User: A valine sits among the glutamates and arginines of a helix on my target, a DUF1090 domain-containing protein from Halomonadaceae. How does a minibinder fit there?

Target: MKRQWLGYLSLAAVWSVLPLQFSHAADVLCEDKTLNLRQQLEYAQTYDNQQRIRGLQRALQSIEKNCTNERVLAEAAEKVRESEEEVSERELELEHALRDGDEDKIQKRREKLAEEVRELEEHIQELHSLQHRLNE

Starting binder: MDEIDALQQGLRALLQEWDEAEENGDEEAASKIMKQIRKLLKPLLKVLREEDEKEMEEEEEEE

Computed backbone of the complex, before any changes:
Amino acid sequence: MKRQWLGYLSLAAVWSVLPLQFSHAADVLCEDKTLNLRQQLEYAQTYDNQQRIRGLQRALQSIEKNCTNERVLAEAAEKVRESEEEVSERELELEHALRDGDEDKIQKRREKLAEEVRELEEHIQELHSLQHRLNE
Amino acid sequence: MDEIDALQQGLRALLQEWDEAEENGDEEAASKIMKQIRKLLKPLLKVLREEDEKEMEEEEEEE
């Protein structure tokens, strides 16, 4: 008589898996990005920028097919690496101006280097905020 | 405040000091401050990369 209870054990395993695997928690960075793009789309539609509208629609489709939290992080990290390269280039340009002693170029190259460092800092903040978002 | 937040606050402070030095025409201070900015960037970027690597390793081990 107790052998008939073995049929109930498979129910418990299936039941515990289903409610814990809701997809919304897996890709929160993609959901945030979708929201941001939809806000941009609404703005582009307000001033009727057809090229911008089509570009945003394609981006939204790409997110639905391809986006993961890991890909969002990798994209933000790539922007940091690209900005770091720009800073290195501006550093070399400043060093050349310093060797030439051209005071007007030195001033301009320091200004450009500071601009690129600010952009780099902004990309770092973006990456770090995404990392924090995942730890919420 | 974590280490990345602290390094970013320091970087922003140095950028403000650099702006003041340039506005005052103090070339020696501006050059020195920019060198300090570059020194701060290295550990900031290193910590950011190490955090990314740790998170990726943890996700792969669960799979």

Advisor: Its two helices lie along the stretch from the target's Arg110 through that valine, Val117, to His128. Every structure and binding effect here comes from computation, not experiment.

User: Would tyrosine in place of the binder's Leu15, with proline in place of Glu55, tighten or loosen the grip?

Advisor: Loosen it greatly, by prediction. Leu15, in the first helix, packs against the target's Val117 and Arg118; Glu55, in the second, has no steady contact. The variant has no reliable pose, and either ring bulk or proline's helix disruption could be responsible.

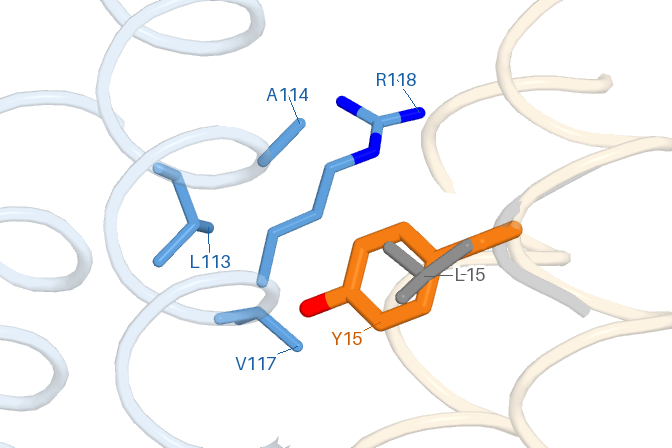
Tyrosine in place of Leu15, overlaid on the earlier pose near Val117 and Arg118, with the old side chain gray, the new orange and target residues blue. Dashes in these pictures mark polar contacts in a single prediction; the text counts only contacts that most of the models share.

User: Weaker or stronger: the binder with tyrosine in place of Glu27?

Advisor: Neither, in the model. This second-helix position trades a salt bridge with the target's Arg110 for packing against it, and the pose shifts. The two interactions may roughly compensate.

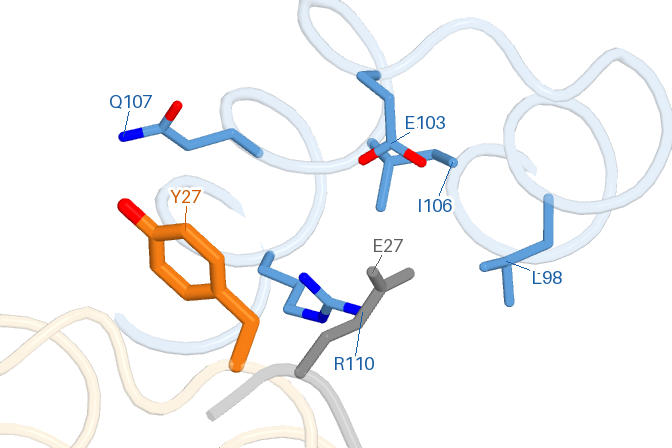
Tyrosine in place of Glu27, near the target's Glu103 and Arg110.

User: Is the variant with threonine in place of Ile4 and leucine in place of Met34 going to bind worse?

Advisor: Yes, predicted binding is worse. First-helix position 4 still touches the target's His128, but second-helix position 34 keeps Leu113 and loses Ala114. The pose shifts, and contacts with Arg110, Val117 and Glu95 drop away elsewhere. Neither mutation can be singled out.

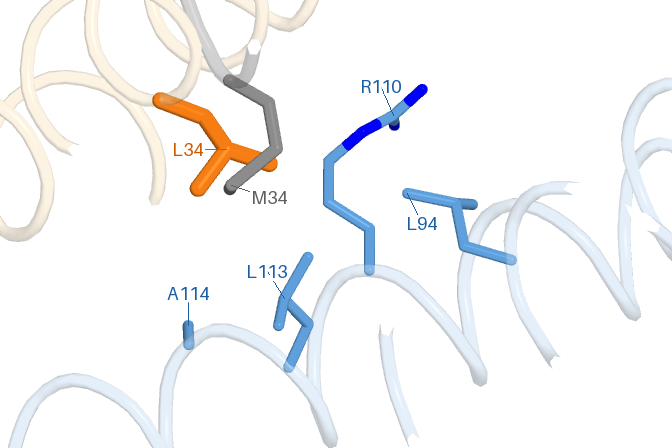
Leucine in place of Met34, near the target's Leu113 and Ala114.

User: Would phenylalanine in place of Met34, plus tyrosine in place of Leu44, strengthen the grip?

Advisor: No, the modelled grip weakens sharply. Met34 packs on the target's Leu113 and Ala114, and second-helix Leu44 on Ile124. No dependable pose emerges with the rings, which may crowd the interface.

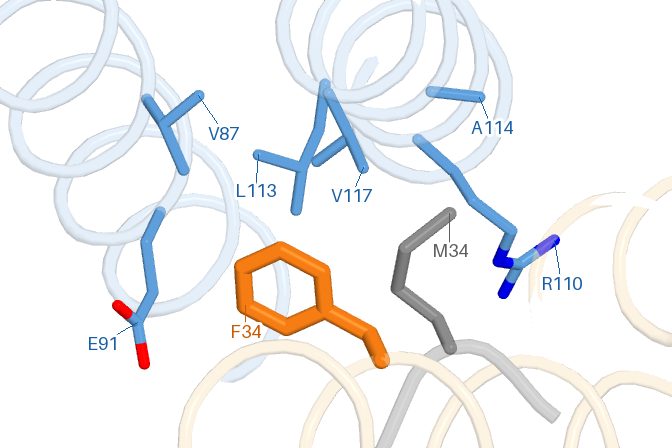
Phenylalanine in place of Met34, near the target's Leu113, Ala114 and Val117.

User: What is expected from methionine in place of Leu15 and phenylalanine in place of Leu44?

Advisor: Binding is likely much impaired. Met15 keeps the target's Val117 but loses Arg118, while Phe44 meets Leu127 instead of Ile124 in a shifted pose. Shape seems to matter, since both replacements are still hydrophobic.

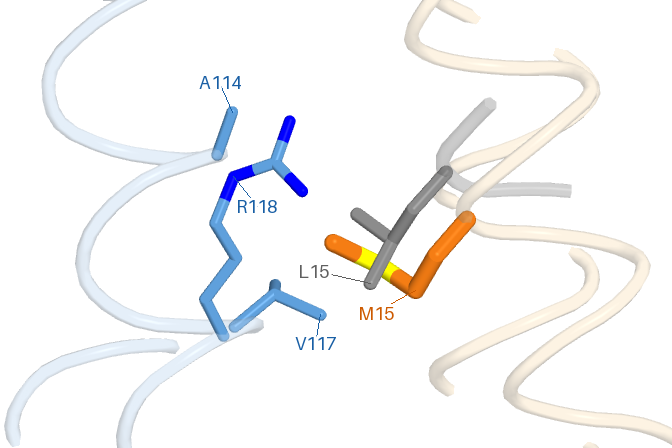
Methionine in place of Leu15, near the target's Val117 and Arg118.

User: Where does the variant with asparagine in place of Asp19 and alanine in place of Leu44 stand?

Advisor: Far behind the starting design in predicted binding, with no trustworthy pose. Asparagine lacks the charge for first-helix Asp19's salt bridge to the target's Arg118, and alanine offers Ile124 less to pack against. Either loss could matter.

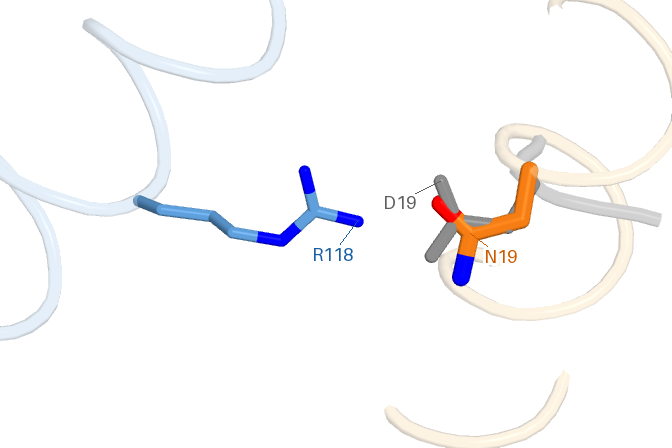
Asparagine in place of Asp19, overlaid on the earlier pose beside the target's Arg118.

User: Would tyrosine in place of Leu15, alone, tighten or loosen the grip?

Advisor: Loosen it greatly, the model says, again leaving no reliable pose. So this mutation suffices without the proline. Leucine's space against the target's Val117 and Arg118 probably cannot take a large, polar-tipped ring.

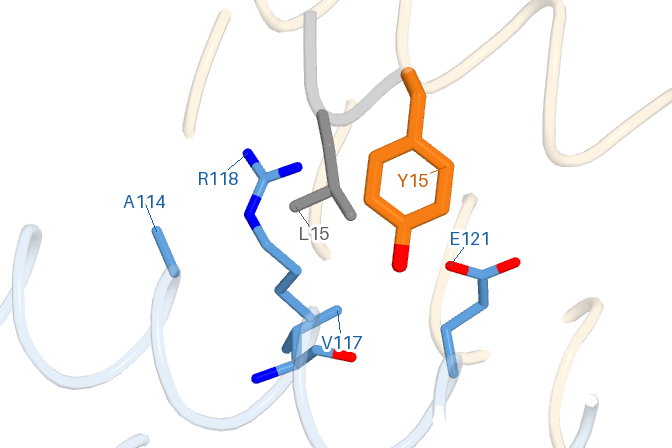
Tyrosine in place of Leu15, near the target's Ala114, Val117 and Arg118.

User: Weaker or stronger with aspartate in place of Ala30?

Advisor: Predicted to be much weaker. Second-helix Ala30 only grazes the target's Arg110, and aspartate yields no convincing pose despite their opposite charges. The contacts don't explain this, though burying a charge may be costly.

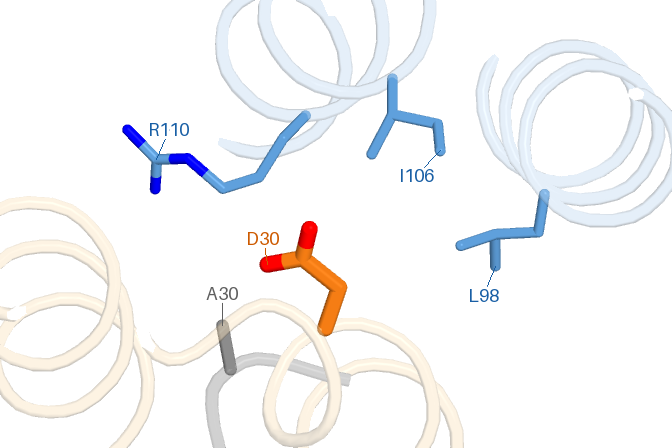
Aspartate in place of Ala30, near the target's Leu98, Ile106 and Arg110.

User: Is the variant with leucine in place of Asp52 going to bind worse?

Advisor: No, better by prediction, making it the best design so far. Asp52, late in the second helix, has no steady partner, whereas leucine packs on the target's Ala77 and Leu127, a nonpolar patch that probably suits it better. The binder's Leu48, Glu55 and Met56 also gain packing on Leu127, Gln131 and Leu73, respectively.

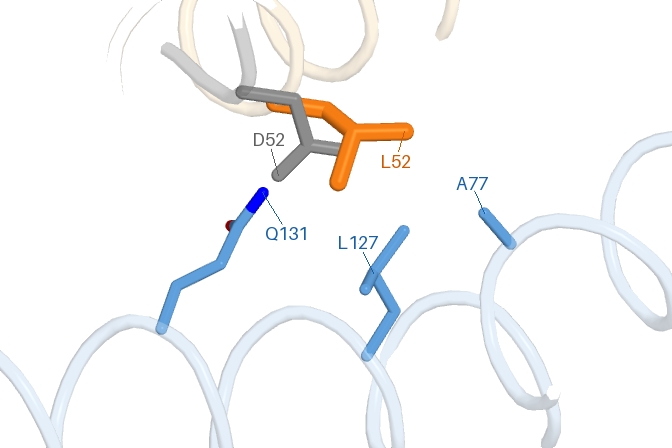
Leucine in place of Asp52, near the target's Ala77, Leu127 and Gln131.

User: Would adding valine in place of Glu63 strengthen the grip?

Advisor: No, computed binding stays roughly where it is. Neither side chain at the binder's loose end holds a steady target contact.

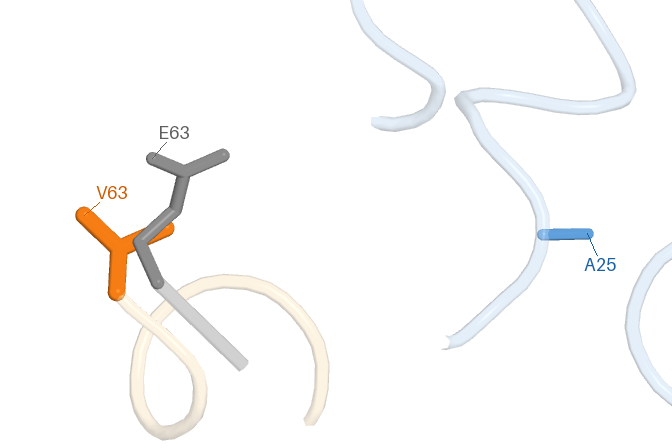
Valine in place of Glu63, with the target's Ala25.

User: What is expected from glutamate in place of Asp5 and arginine in place of Lys54?

Advisor: Binding is likely comparable to the best design so far. First-helix Asp5's hydrogen bond to the target's His128 becomes a glancing touch, and second-helix position 54 has no steady partner either way. Both mutations preserve charge, perhaps limiting the effect.

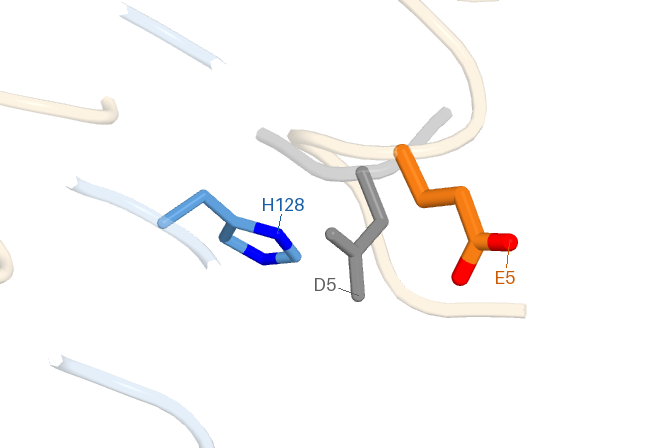
Glutamate in place of Asp5, beside the target's His128.

User: Where does the variant with valine in place of Ile37 stand?

Advisor: About level with the best design so far, as modelled. The shorter second-helix side chain only brushes the target's Val117, and the binder's Leu41 loses its packing there too. Some slack seems tolerable.

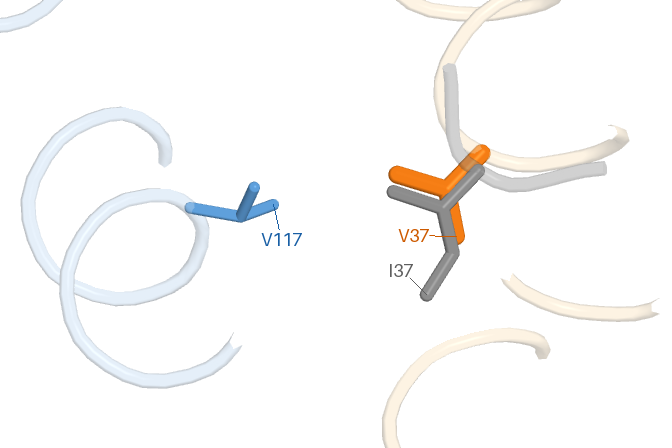
Valine in place of Ile37, beside the target's Val117.

User: Would isoleucine in place of Ala30, with proline in place of Leu48, tighten or loosen the grip?

Advisor: The prediction is a far looser grip, without a credible pose. Ala30 has no steady contact now, while Leu48 packs on the target's Ile124 and Leu127. Proline could remove that packing and kink the second helix, though isoleucine may contribute.

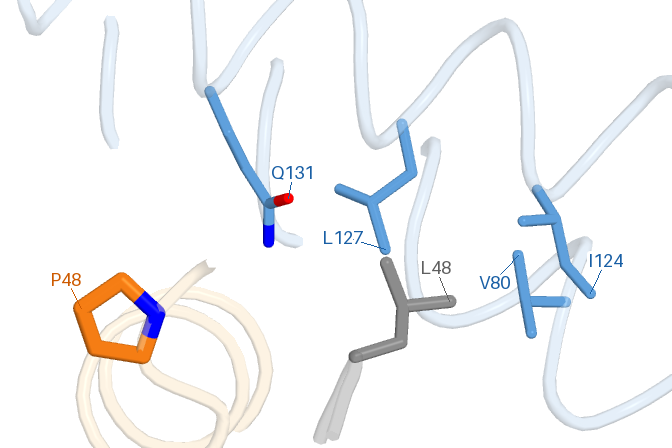
Proline in place of Leu48, overlaid on the earlier pose near the target's Ile124 and Leu127.

User: Weaker or stronger with leucine in place of Met34 and serine in place of Glu55?

Advisor: Stronger in the model, so both mutations carry forward alongside Leu52. Position 34 keeps the target's Leu113 and exchanges Ala114 for Arg110. Serine gives up a hydrogen bond to Gln131, only skimming it and Leu73. The binder's Glu22 gains a salt bridge to Arg110, while some packing on Val117 and Glu91 goes. Leu34 also appears in an earlier, weaker variant, so context seems to matter.

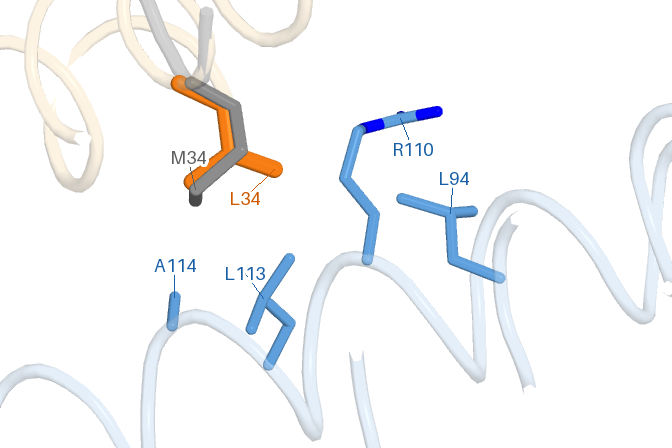
Leucine in place of Met34, near the target's Arg110 and Leu113.

User: Is the variant with valine in place of Leu11 going to bind worse?

Advisor: No, about equally by prediction, so Leu11 stays. Both side chains pack on the target's Glu121 from the first helix, suggesting the smaller one is enough.

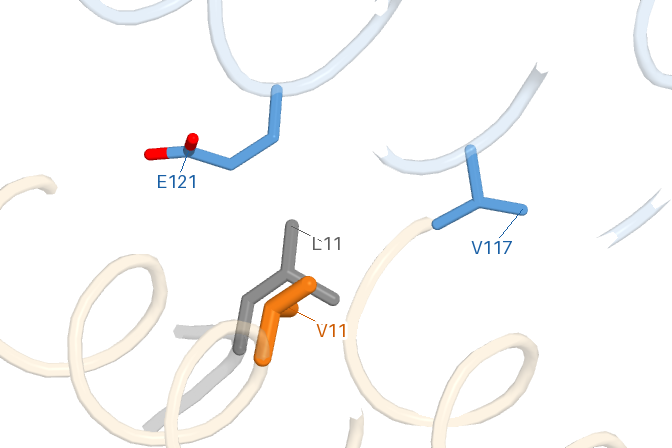
Valine in place of Leu11, near the target's Val117 and Glu121.

User: Would phenylalanine in place of Trp18, with glutamine in place of Ser31, strengthen the grip?

Advisor: Yes, it strengthens predicted binding, and both are kept. The smaller first-helix ring retains the target's Arg110 and Ala114 but leaves Glu111. Second-helix position 31, which only grazes Arg110 as serine, now lightly touches Leu94 and Leu98 too. The binder's Leu11 gains packing on Val117, and Gln8 a hydrogen bond to Glu121's backbone. The helices may seat better, but the credit cannot be divided.

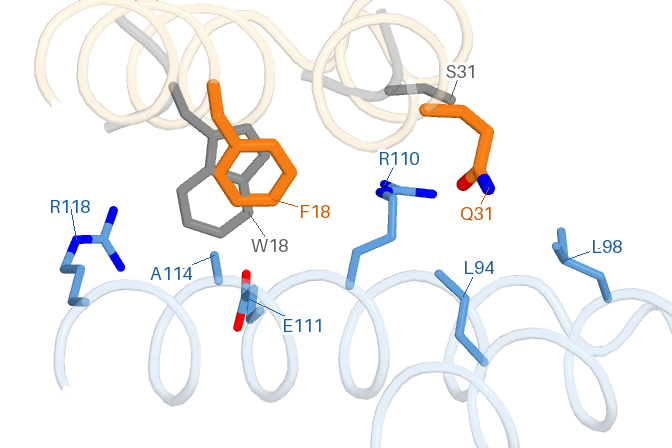
Phenylalanine in place of Trp18 and glutamine in place of Ser31, near the target's Leu94, Leu98, Arg110 and Ala114.

User: Which design is best overall?

Advisor: That one, carrying Phe18, Gln31, Leu34, Leu52 and Ser55. Its predicted binding is far better than the starting design's, with a confidently modelled interface.

Final binder: MDEIDALQQGLRALLQEFDEAEENGDEEAAQKILKQIRKLLKPLLKVLREELEKSMEEEEEEE

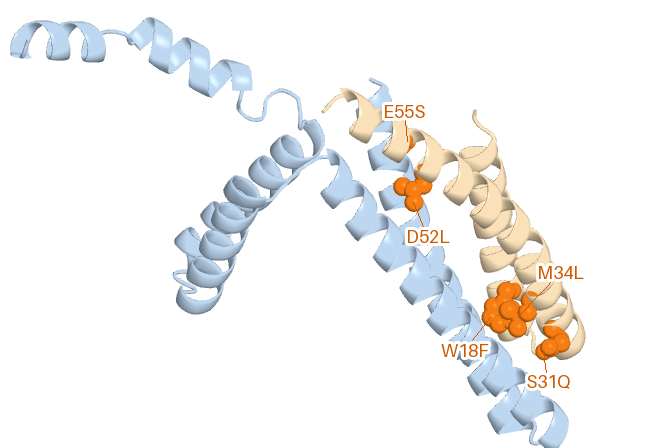
The final complex, with the target pale blue, the binder pale orange and side chains that differ from the start as orange spheres.

User: What does this target want from a binder?

Advisor: The predictions favor aliphatic side chains along its nonpolar stripe: binder Leu15 against Val117, Leu34 against Leu113, Leu44 and Leu48 against Ile124, and Leu52 at Ala77. Leu52 is the only gain traced to a single mutation. Phe18 supplies a ring against Arg110 and Ala114.

Around the stripe, the favored design pairs charges: binder Asp19 and Glu22 with the target's Arg118 and Arg110, and binder Arg12, Arg38 and Arg49 with Glu121, Glu91 and Glu84. Positions 11, 27, 37 and 63 tolerate the mutations tried.

The predictions argue most directly against tyrosine at 15 and aspartate at 30. Helix prolines and replacements for Leu44 also look risky, though each appears only alongside another mutation.